# Reshaping a helical minibinder against PDX1

The binder in this run covered a mostly helical surface on a target listed as pancreas/duodenum homeobox protein 1 (PDX1). Leucines, a valine and a tyrosine give the patch an oily character, with charged side chains around it. The 86-residue minibinder lay across it with its first and third helices.

Target sequence: MISINRLSEIFSKNTLNKIFPPDRTDLFFEALLGDASEGAYDLRLLFQGADKNVLHFAFELQERPGHCLVCSLTYGLPHVFSKHPIINVDGIVNQIKEKIGENIKVTSWSLERTIQQTKNIHIIPLTITLDQPIGT

Starting binder: DSEEELEQLRKEIEKLREKVEKLAEEVDDDDEELEEIEEEMEEAFKEADEVDFDDEEEMEMFLSQLMNLFFKFNEKMKERRKAKAQ

In silico complex, binder last:
Amino acid sequence: MISINRLSEIFSKNTLNKIFPPDRTDLFFEALLGDASEGAYDLRLLFQGADKNVLHFAFELQERPGHCLVCSLTYGLPHVFSKHPIINVDGIVNQIKEKIGENIKVTSWSLERTIQQTKNIHIIPLTITLDQPIGT
Amino acid sequence: DSEEELEQLRKEIEKLREKVEKLAEEVDDDDEELEEIEEEMEEAFKEADEVDFDDEEEMEMFLSQLMNLFFKFNEKMKERRKAKAQ
């Protein structure tokens, strides 16, 4: 049984940046808008913790200088993210499973509604449900 | 606080509407699939005035619809450019 402390060590900032490279953000906006410079935010993947059989990750949407996150056509689009080949949530989840490295299986994942943490930072939670609980 | 942000968001929607119209005219082609996408986008633009942008769920659903349509439009435009170049 893998512990929460070990998960925090595994899902470091450096590891998460390998799973979701920050430069994927511009590829996403180029495909969606036709011009990456029109994108209002930068994306990065965060690990927020674990509880029972659920892992809590999130996409952080950090407002770019000179843009308005809350007035952007692309702010907080979990329904777009979940299906978009460049975001590739299925691929992210598979890489997360590989980092756990156990006989643990992912039974499901979902993106939740956007949460406004601050005016210029939004979060799209990514929950990953496992077939067995996480140890304390 | 949100009134200025909502006004800017409506301006962005109008800019997207104008961008779509110009891109469609520049292709100067007769494509039923592209016309269908444009029709769906026009209906979405008309509905924009009825969306409650203070309701984040309603706003996210509308913007997701609009962005998925624009993504399809851009993909179709890329396919047509590639076909003409060959």

Every structure and binding outcome here is a computer prediction, not a measurement. A script picked each round's changes and applied them to the parent sequence, the best design up to that point. Residues belong to the binder unless labelled as the target's.

## Round 1: E5Y + E56I + S64A

E5 rested on target V70, while E56 grazed target Y75 and R113, and S64 grazed target L77, H79 and V80. The variant ended up with far worse predicted binding. It had no reliable docked position, leaving the cause unclear.

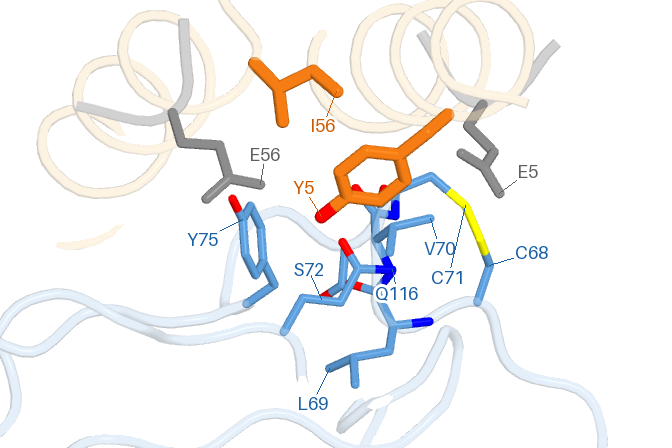
E5Y and E56I overlaid on the earlier pose near target V70, C71 and Y75, with old side chains gray, new ones orange and target residues blue. In every panel, a dashed line is a polar contact in that particular model; only those that persist from model to model count as bonds in the text.

## Round 2: K15R

K15, on helix 1, had no lasting hold on the target. With arginine installed, the model predicted a far superior binder, which became the parent sequence. R15 made no stable contact either. E60 picked up target Y75 and R113, and E12 moved from target L73 to C71, but these shifts don't readily explain so large a gain.

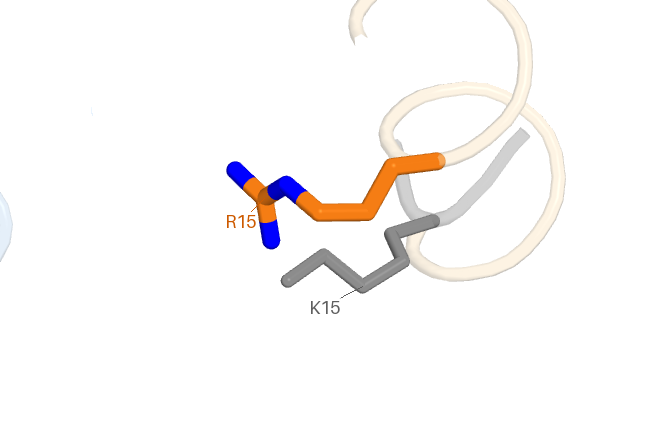
K15R, with no target residue close enough to draw.

## Round 3: E5L + K19Y + S64H

E5 touched target V70 and hydrogen-bonded to target Q116, K19 formed a salt bridge with target E38, and S64 sat against target G76 and H79. Given these changes, the binder was expected to bind far worse. No trustworthy complex emerged. Lost polar partners or crowding at position 64 could be responsible.

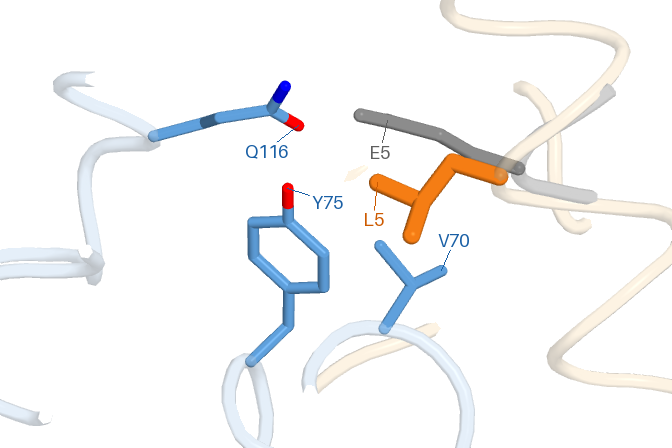
E5L overlaid on the earlier pose near target V70, Y75 and Q116.

## Round 4: Q8M + A24V + F71I

Q8 leaned on target V70, A24 was off the interface, and F71 nestled among target F28, A31, L32, V80 and H84. For this variant, expected binding was stronger than the parent's, and all three changes were kept. M8 spanned target V70 and C71, plausibly a good home for a flexible, oily chain. I71 retained only target L32 and H84, and V24 touched nothing on the target. No change can take sole credit.

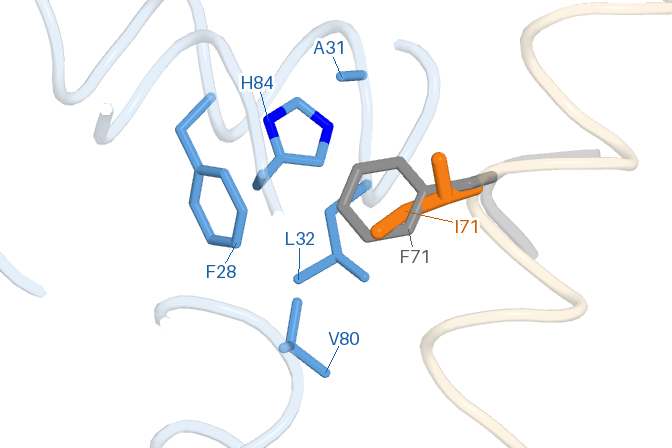
F71I beside target F28, A31, L32, V80 and H84.

## Round 5: L9Y + E12P + E60R

L9 lay against target L73, E12 brushed target C71, and E60 touched target Y75 and paired with target R113. As a result of the changes, predicted affinity fell sharply. The binder found no convincing pose. Proline may have disrupted helix 1, and R60 would have faced another positive charge.

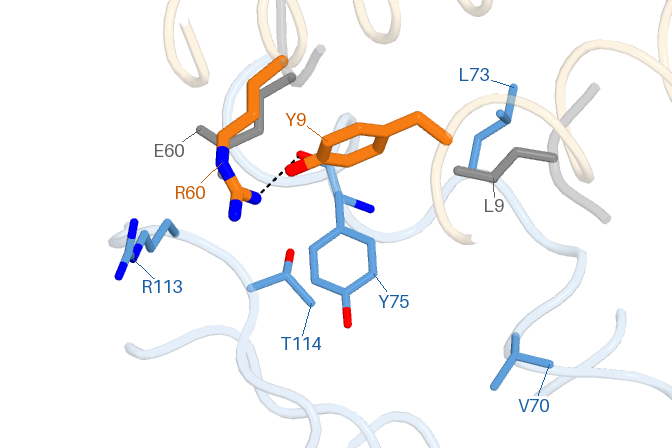
E60R and L9Y near target L73, Y75 and R113.

## Round 6: E39K

E39 sat on helix 2, off the interface. Modelled binding ended up about the same, so the parent stayed. K39 also made no steady contact, which probably explains why reversing the charge mattered little.

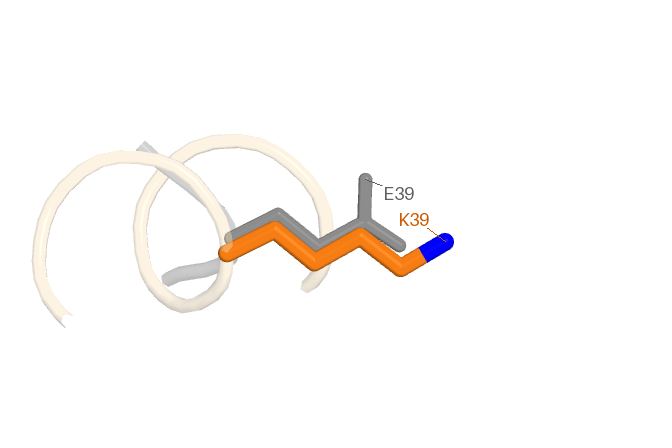
E39K, with no target residue within drawing range.

## Round 7: S64N + F70M

S64 adjoined target G76 and H79, and F70 skimmed target A31 and L32. With both changes installed, the binder was predicted to be superior and became the parent. N64 hydrogen-bonded to the backbone of target G76, which glycine's lack of a side chain leaves accessible. That bond may have helped, though M70, still only skimming the target, could also have contributed.

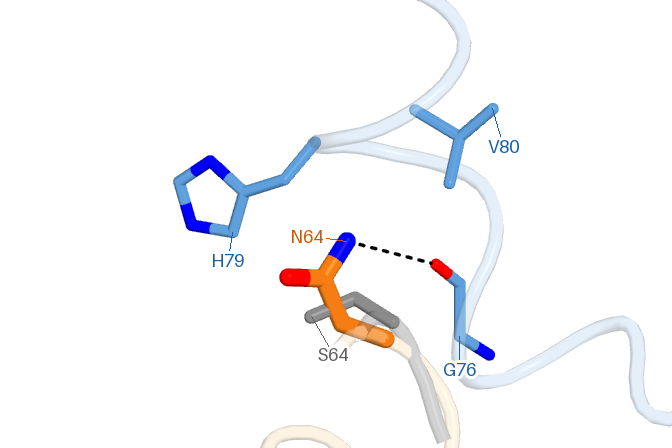
S64N beside target G76, H79 and V80.

## Round 8: L63Q + Q65E + N68Y

L63 pressed against target L73 and Y75, Q65 had no target partner, and N68 grazed target V80. Given this trio, the binder was expected to bind far worse. Yet Q63 added hydrogen bonds to the backbone of target Y75 and G76, and Y68 bonded to that of target H79. E5 lost its bond to target Q116, but the contacts hardly account for the drop.

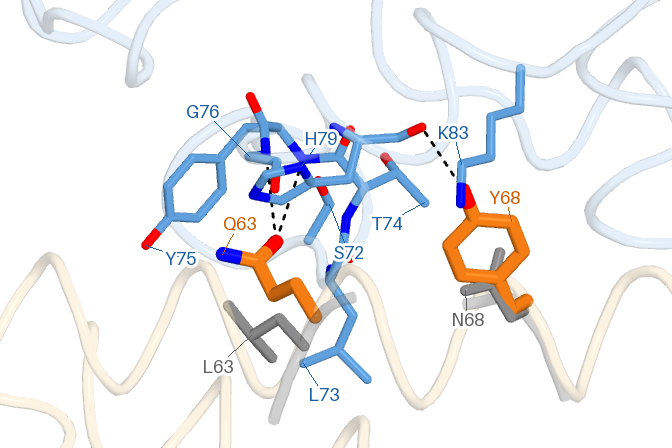
L63Q and N68Y near target L73, Y75, G76 and H79.

## Round 9: K82A

K82, near the end of helix 3, did not engage the target. Expected binding for the variant was on par with the parent's, and it was not kept. A82 stayed clear too, suggesting a tolerant position.

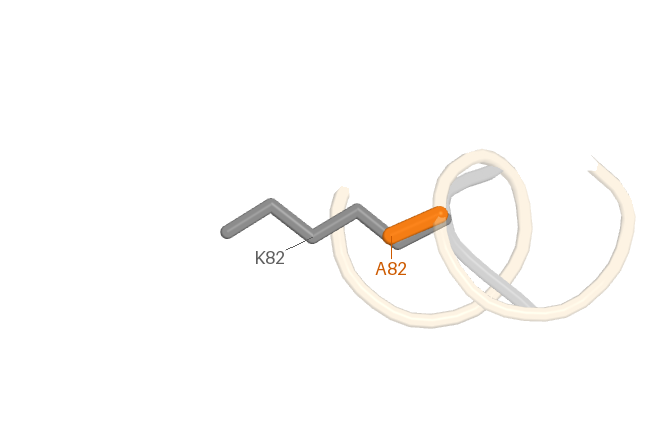
K82A, with no target residue near enough to show.

## Round 10: L16A

L16, on helix 1, made only glancing contact with target L73. With this change, predicted affinity dropped steeply. No dependable pose remained. Such light contact suggests that leucine mattered for another reason, perhaps bracing the binder's own helices.

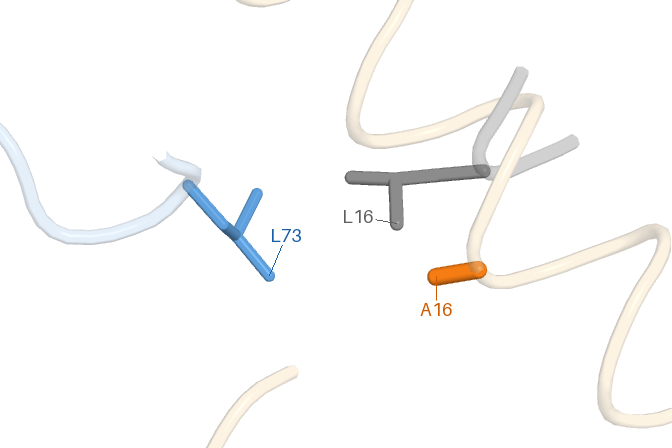
L16A next to target L73.

## Round 11: N74V

N74 hydrogen-bonded to the backbone of target L32 and touched target L33 and G34. The variant ended up with worse predicted binding. V74 lay against target A31, L33 and G34, but valine's side chain cannot hydrogen-bond. N64 also lost its backbone bond, and a new salt bridge from K78 to target E30 apparently failed to compensate.

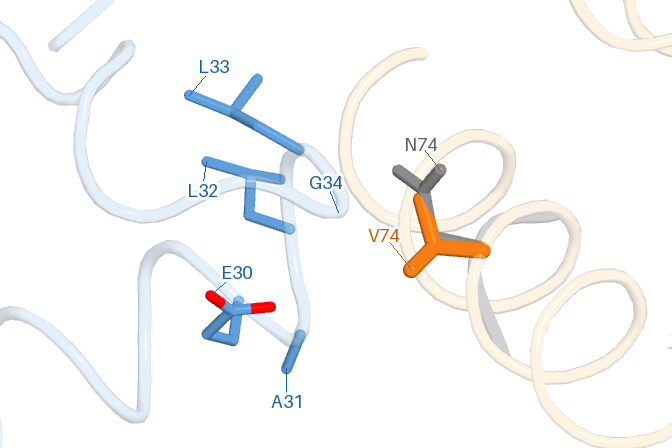
N74V beside target A31, L32, L33 and G34.

## Round 12: E12Q + L63N + M70L

E12 touched target C71 and L73, L63 met target L73 and Y75, and M70 brushed target A31 and L32. With these changes installed, the model predicted a far inferior binder. N63 kept leucine's partners and L70 stayed peripheral, but Q12 and L9 let go of target L73. A salt bridge that R15 had by now formed with target E38 also vanished, so helix 1 may have loosened.

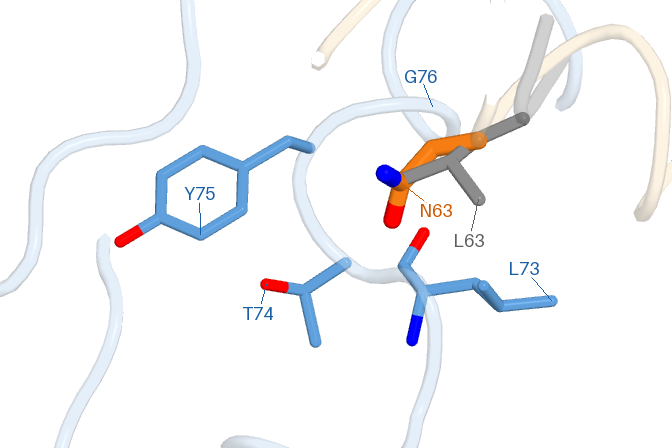
L63N among target L73, T74, Y75 and G76.

## Round 13: E18R + N68Y

E18 was off the interface, and N68 grazed target V80. Given this pair, the binder was expected to bind worse. R18 found no partner, Y68 lay against target L33, and N64 lost its backbone bond. Both variants with Y68 had now fared poorly, hinting that the ring was a bad fit, though it was never tested alone.

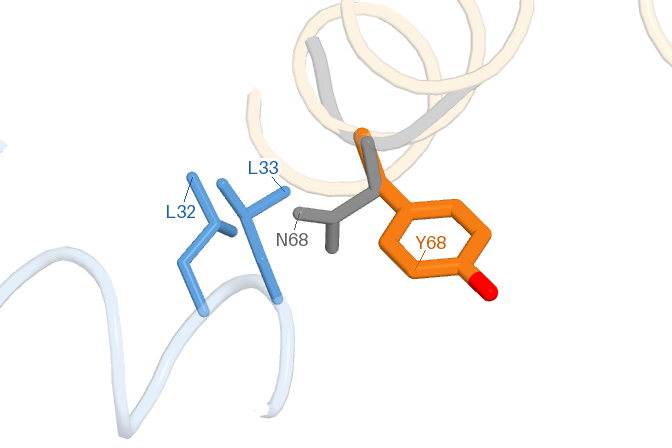
N68Y near target L32 and L33, with the old binder overlaid on the new pose.

## Round 14: L63K

L63 rested on target L73 and Y75. For the lysine variant, expected binding was far weaker than the parent's. K63 hydrogen-bonded to the backbone of target S72 and Y75, while R15 lost its salt bridge. Placing a charge against this oily patch probably cost more than the new bonds repaid.

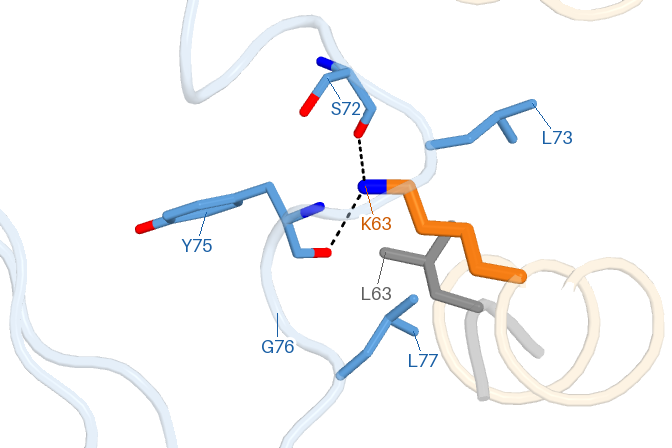
K63 replacing L63 near target S72, L73 and Y75.

## Round 15: I71Y

I71 sat against target L32. As a result of the swap, predicted affinity decreased sharply. Y71 reached target A31 as well, but M67 lost target G76 and L77. Phenylalanine had been workable here, so tyrosine's added hydroxyl may have been too bulky or polar for the site.

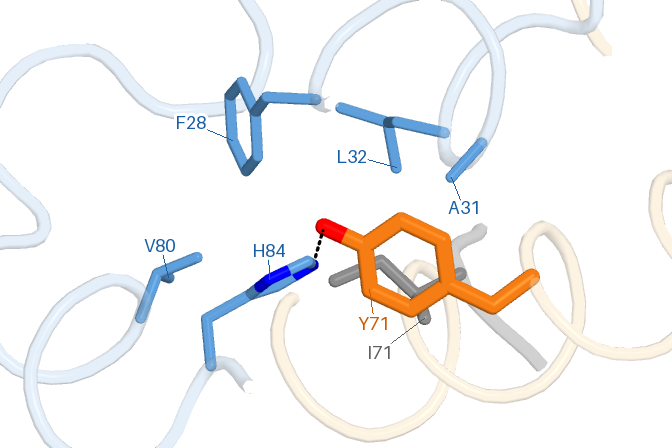
I71Y beside target F28, A31, L32, V80 and H84.

## Round 16: L9M + L63Q + N64A

L9 touched target L73, L63 touched target L73 and Y75, and N64 bonded to the backbone of target G76. This variant ended up with better predicted binding and became the parent. M9 switched to target Y75, and Q63 kept leucine's partners while bonding to the backbone of target Y75 and G76. A64 sat against target G76 and H79, and M61 also reached that histidine.

Q63 had appeared in round 8 and A64 in round 1, so their companions evidently mattered. Perhaps the small alanine made room as glutamine took over the backbone bonding.

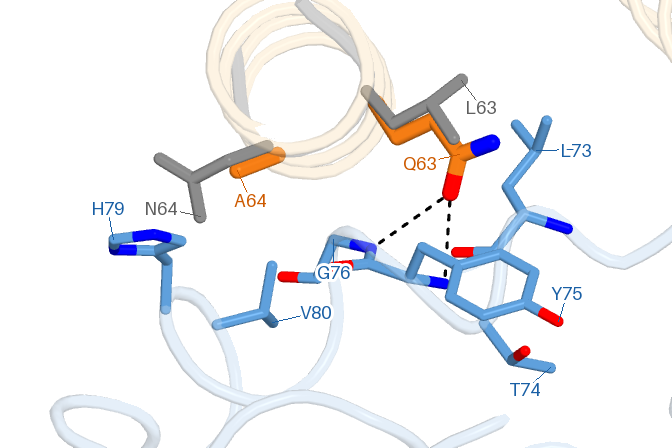
L63Q and N64A near target L73, Y75, G76 and H79.

## Round 17: E32P + E58R + K82A

None of these residues had a steady target contact. With the changes installed, the binder was predicted to be equivalent, and the parent was retained. The replacements also stayed off the interface, which likely explains why even proline was tolerated.

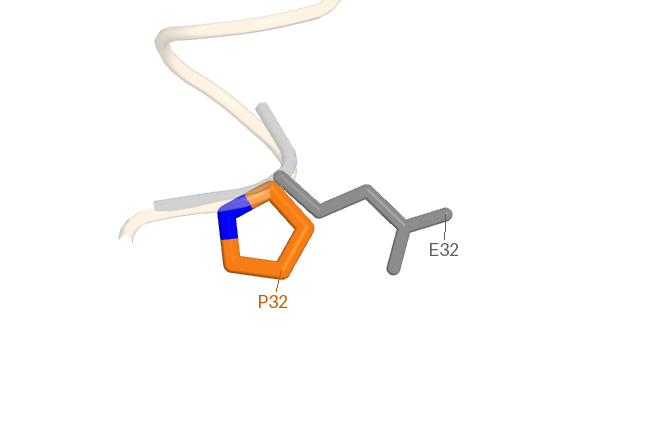
E32P, with no target residue close enough to appear.

## Round 18: E56F + L66S + M67V

E56 formed a salt bridge with target R113, L66 grazed target L73, and M67 reached target L32, L73, G76, L77 and V80. Given these changes, the binder was expected to bind far worse. F56 touched the arginine without pairing charges, S66 stayed marginal, and the shorter V67 missed target G76 and L77. Poorer filling and the lost salt bridge could both have contributed.

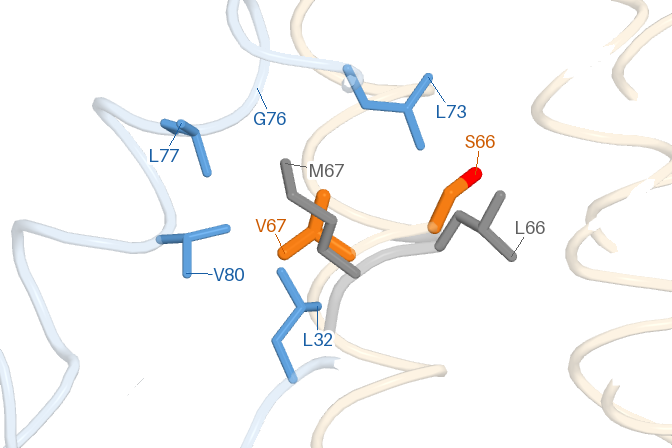
M67V and L66S near target L32, L73, G76, L77 and V80.

## Round 19: L6I + Q63H + K76R

L6 and K76 were off the interface, while Q63 touched target L73 and Y75 and bonded to the target backbone. Expected binding was on par with the parent's, which stayed in place. I6 and R76 made no steady contact, and H63 kept only target L73, suggesting that glutamine's hydrogen bonds were dispensable.

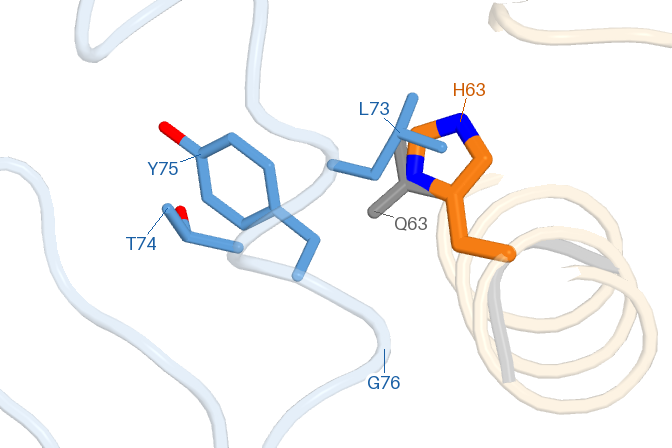
Q63H among target L73, T74, Y75 and G76.

## What the predictions favor

The best design came from round 16, with a confidently modelled interface and far better predicted binding than the start. It carried Q8M + L9M + K15R + A24V + L63Q + S64A + F70M + F71I.

Final binder: DSEEELEMMRKEIERLREKVEKLVEEVDDDDEELEEIEEEMEEAFKEADEVDFDDEEEMEMFQAQLMNLMIKFNEKMKERRKAKAQ

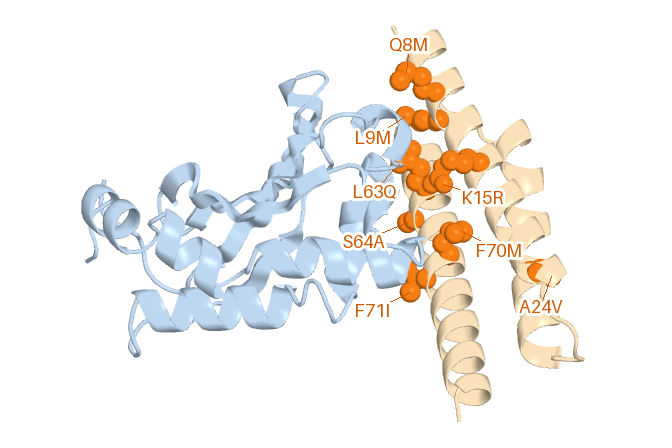
The final complex, with the target pale blue, the binder pale orange and side chains that differ from the start as orange spheres.

The predictions favor an oily center, with long M67 reaching target L32, L73 and L77, I71 on target L32, and M8, M9 and M59 covering target V70, C71 and Y75. Position 63 suited an uncharged residue, such as leucine, glutamine or histidine, and position 64 a small one. At the rim, the favored design paired R15 and K19 with target E38, paired E56 and E60 with target R113, and bonded N74 to the backbone of target L32.

The clearest things to avoid, each tested alone, were alanine in place of L16, lysine at 63, tyrosine at 71 and valine at 74. Combined changes also cast doubt on tyrosine at 68, proline in helix 1, a shorter residue at 67 and a positive charge facing target R113.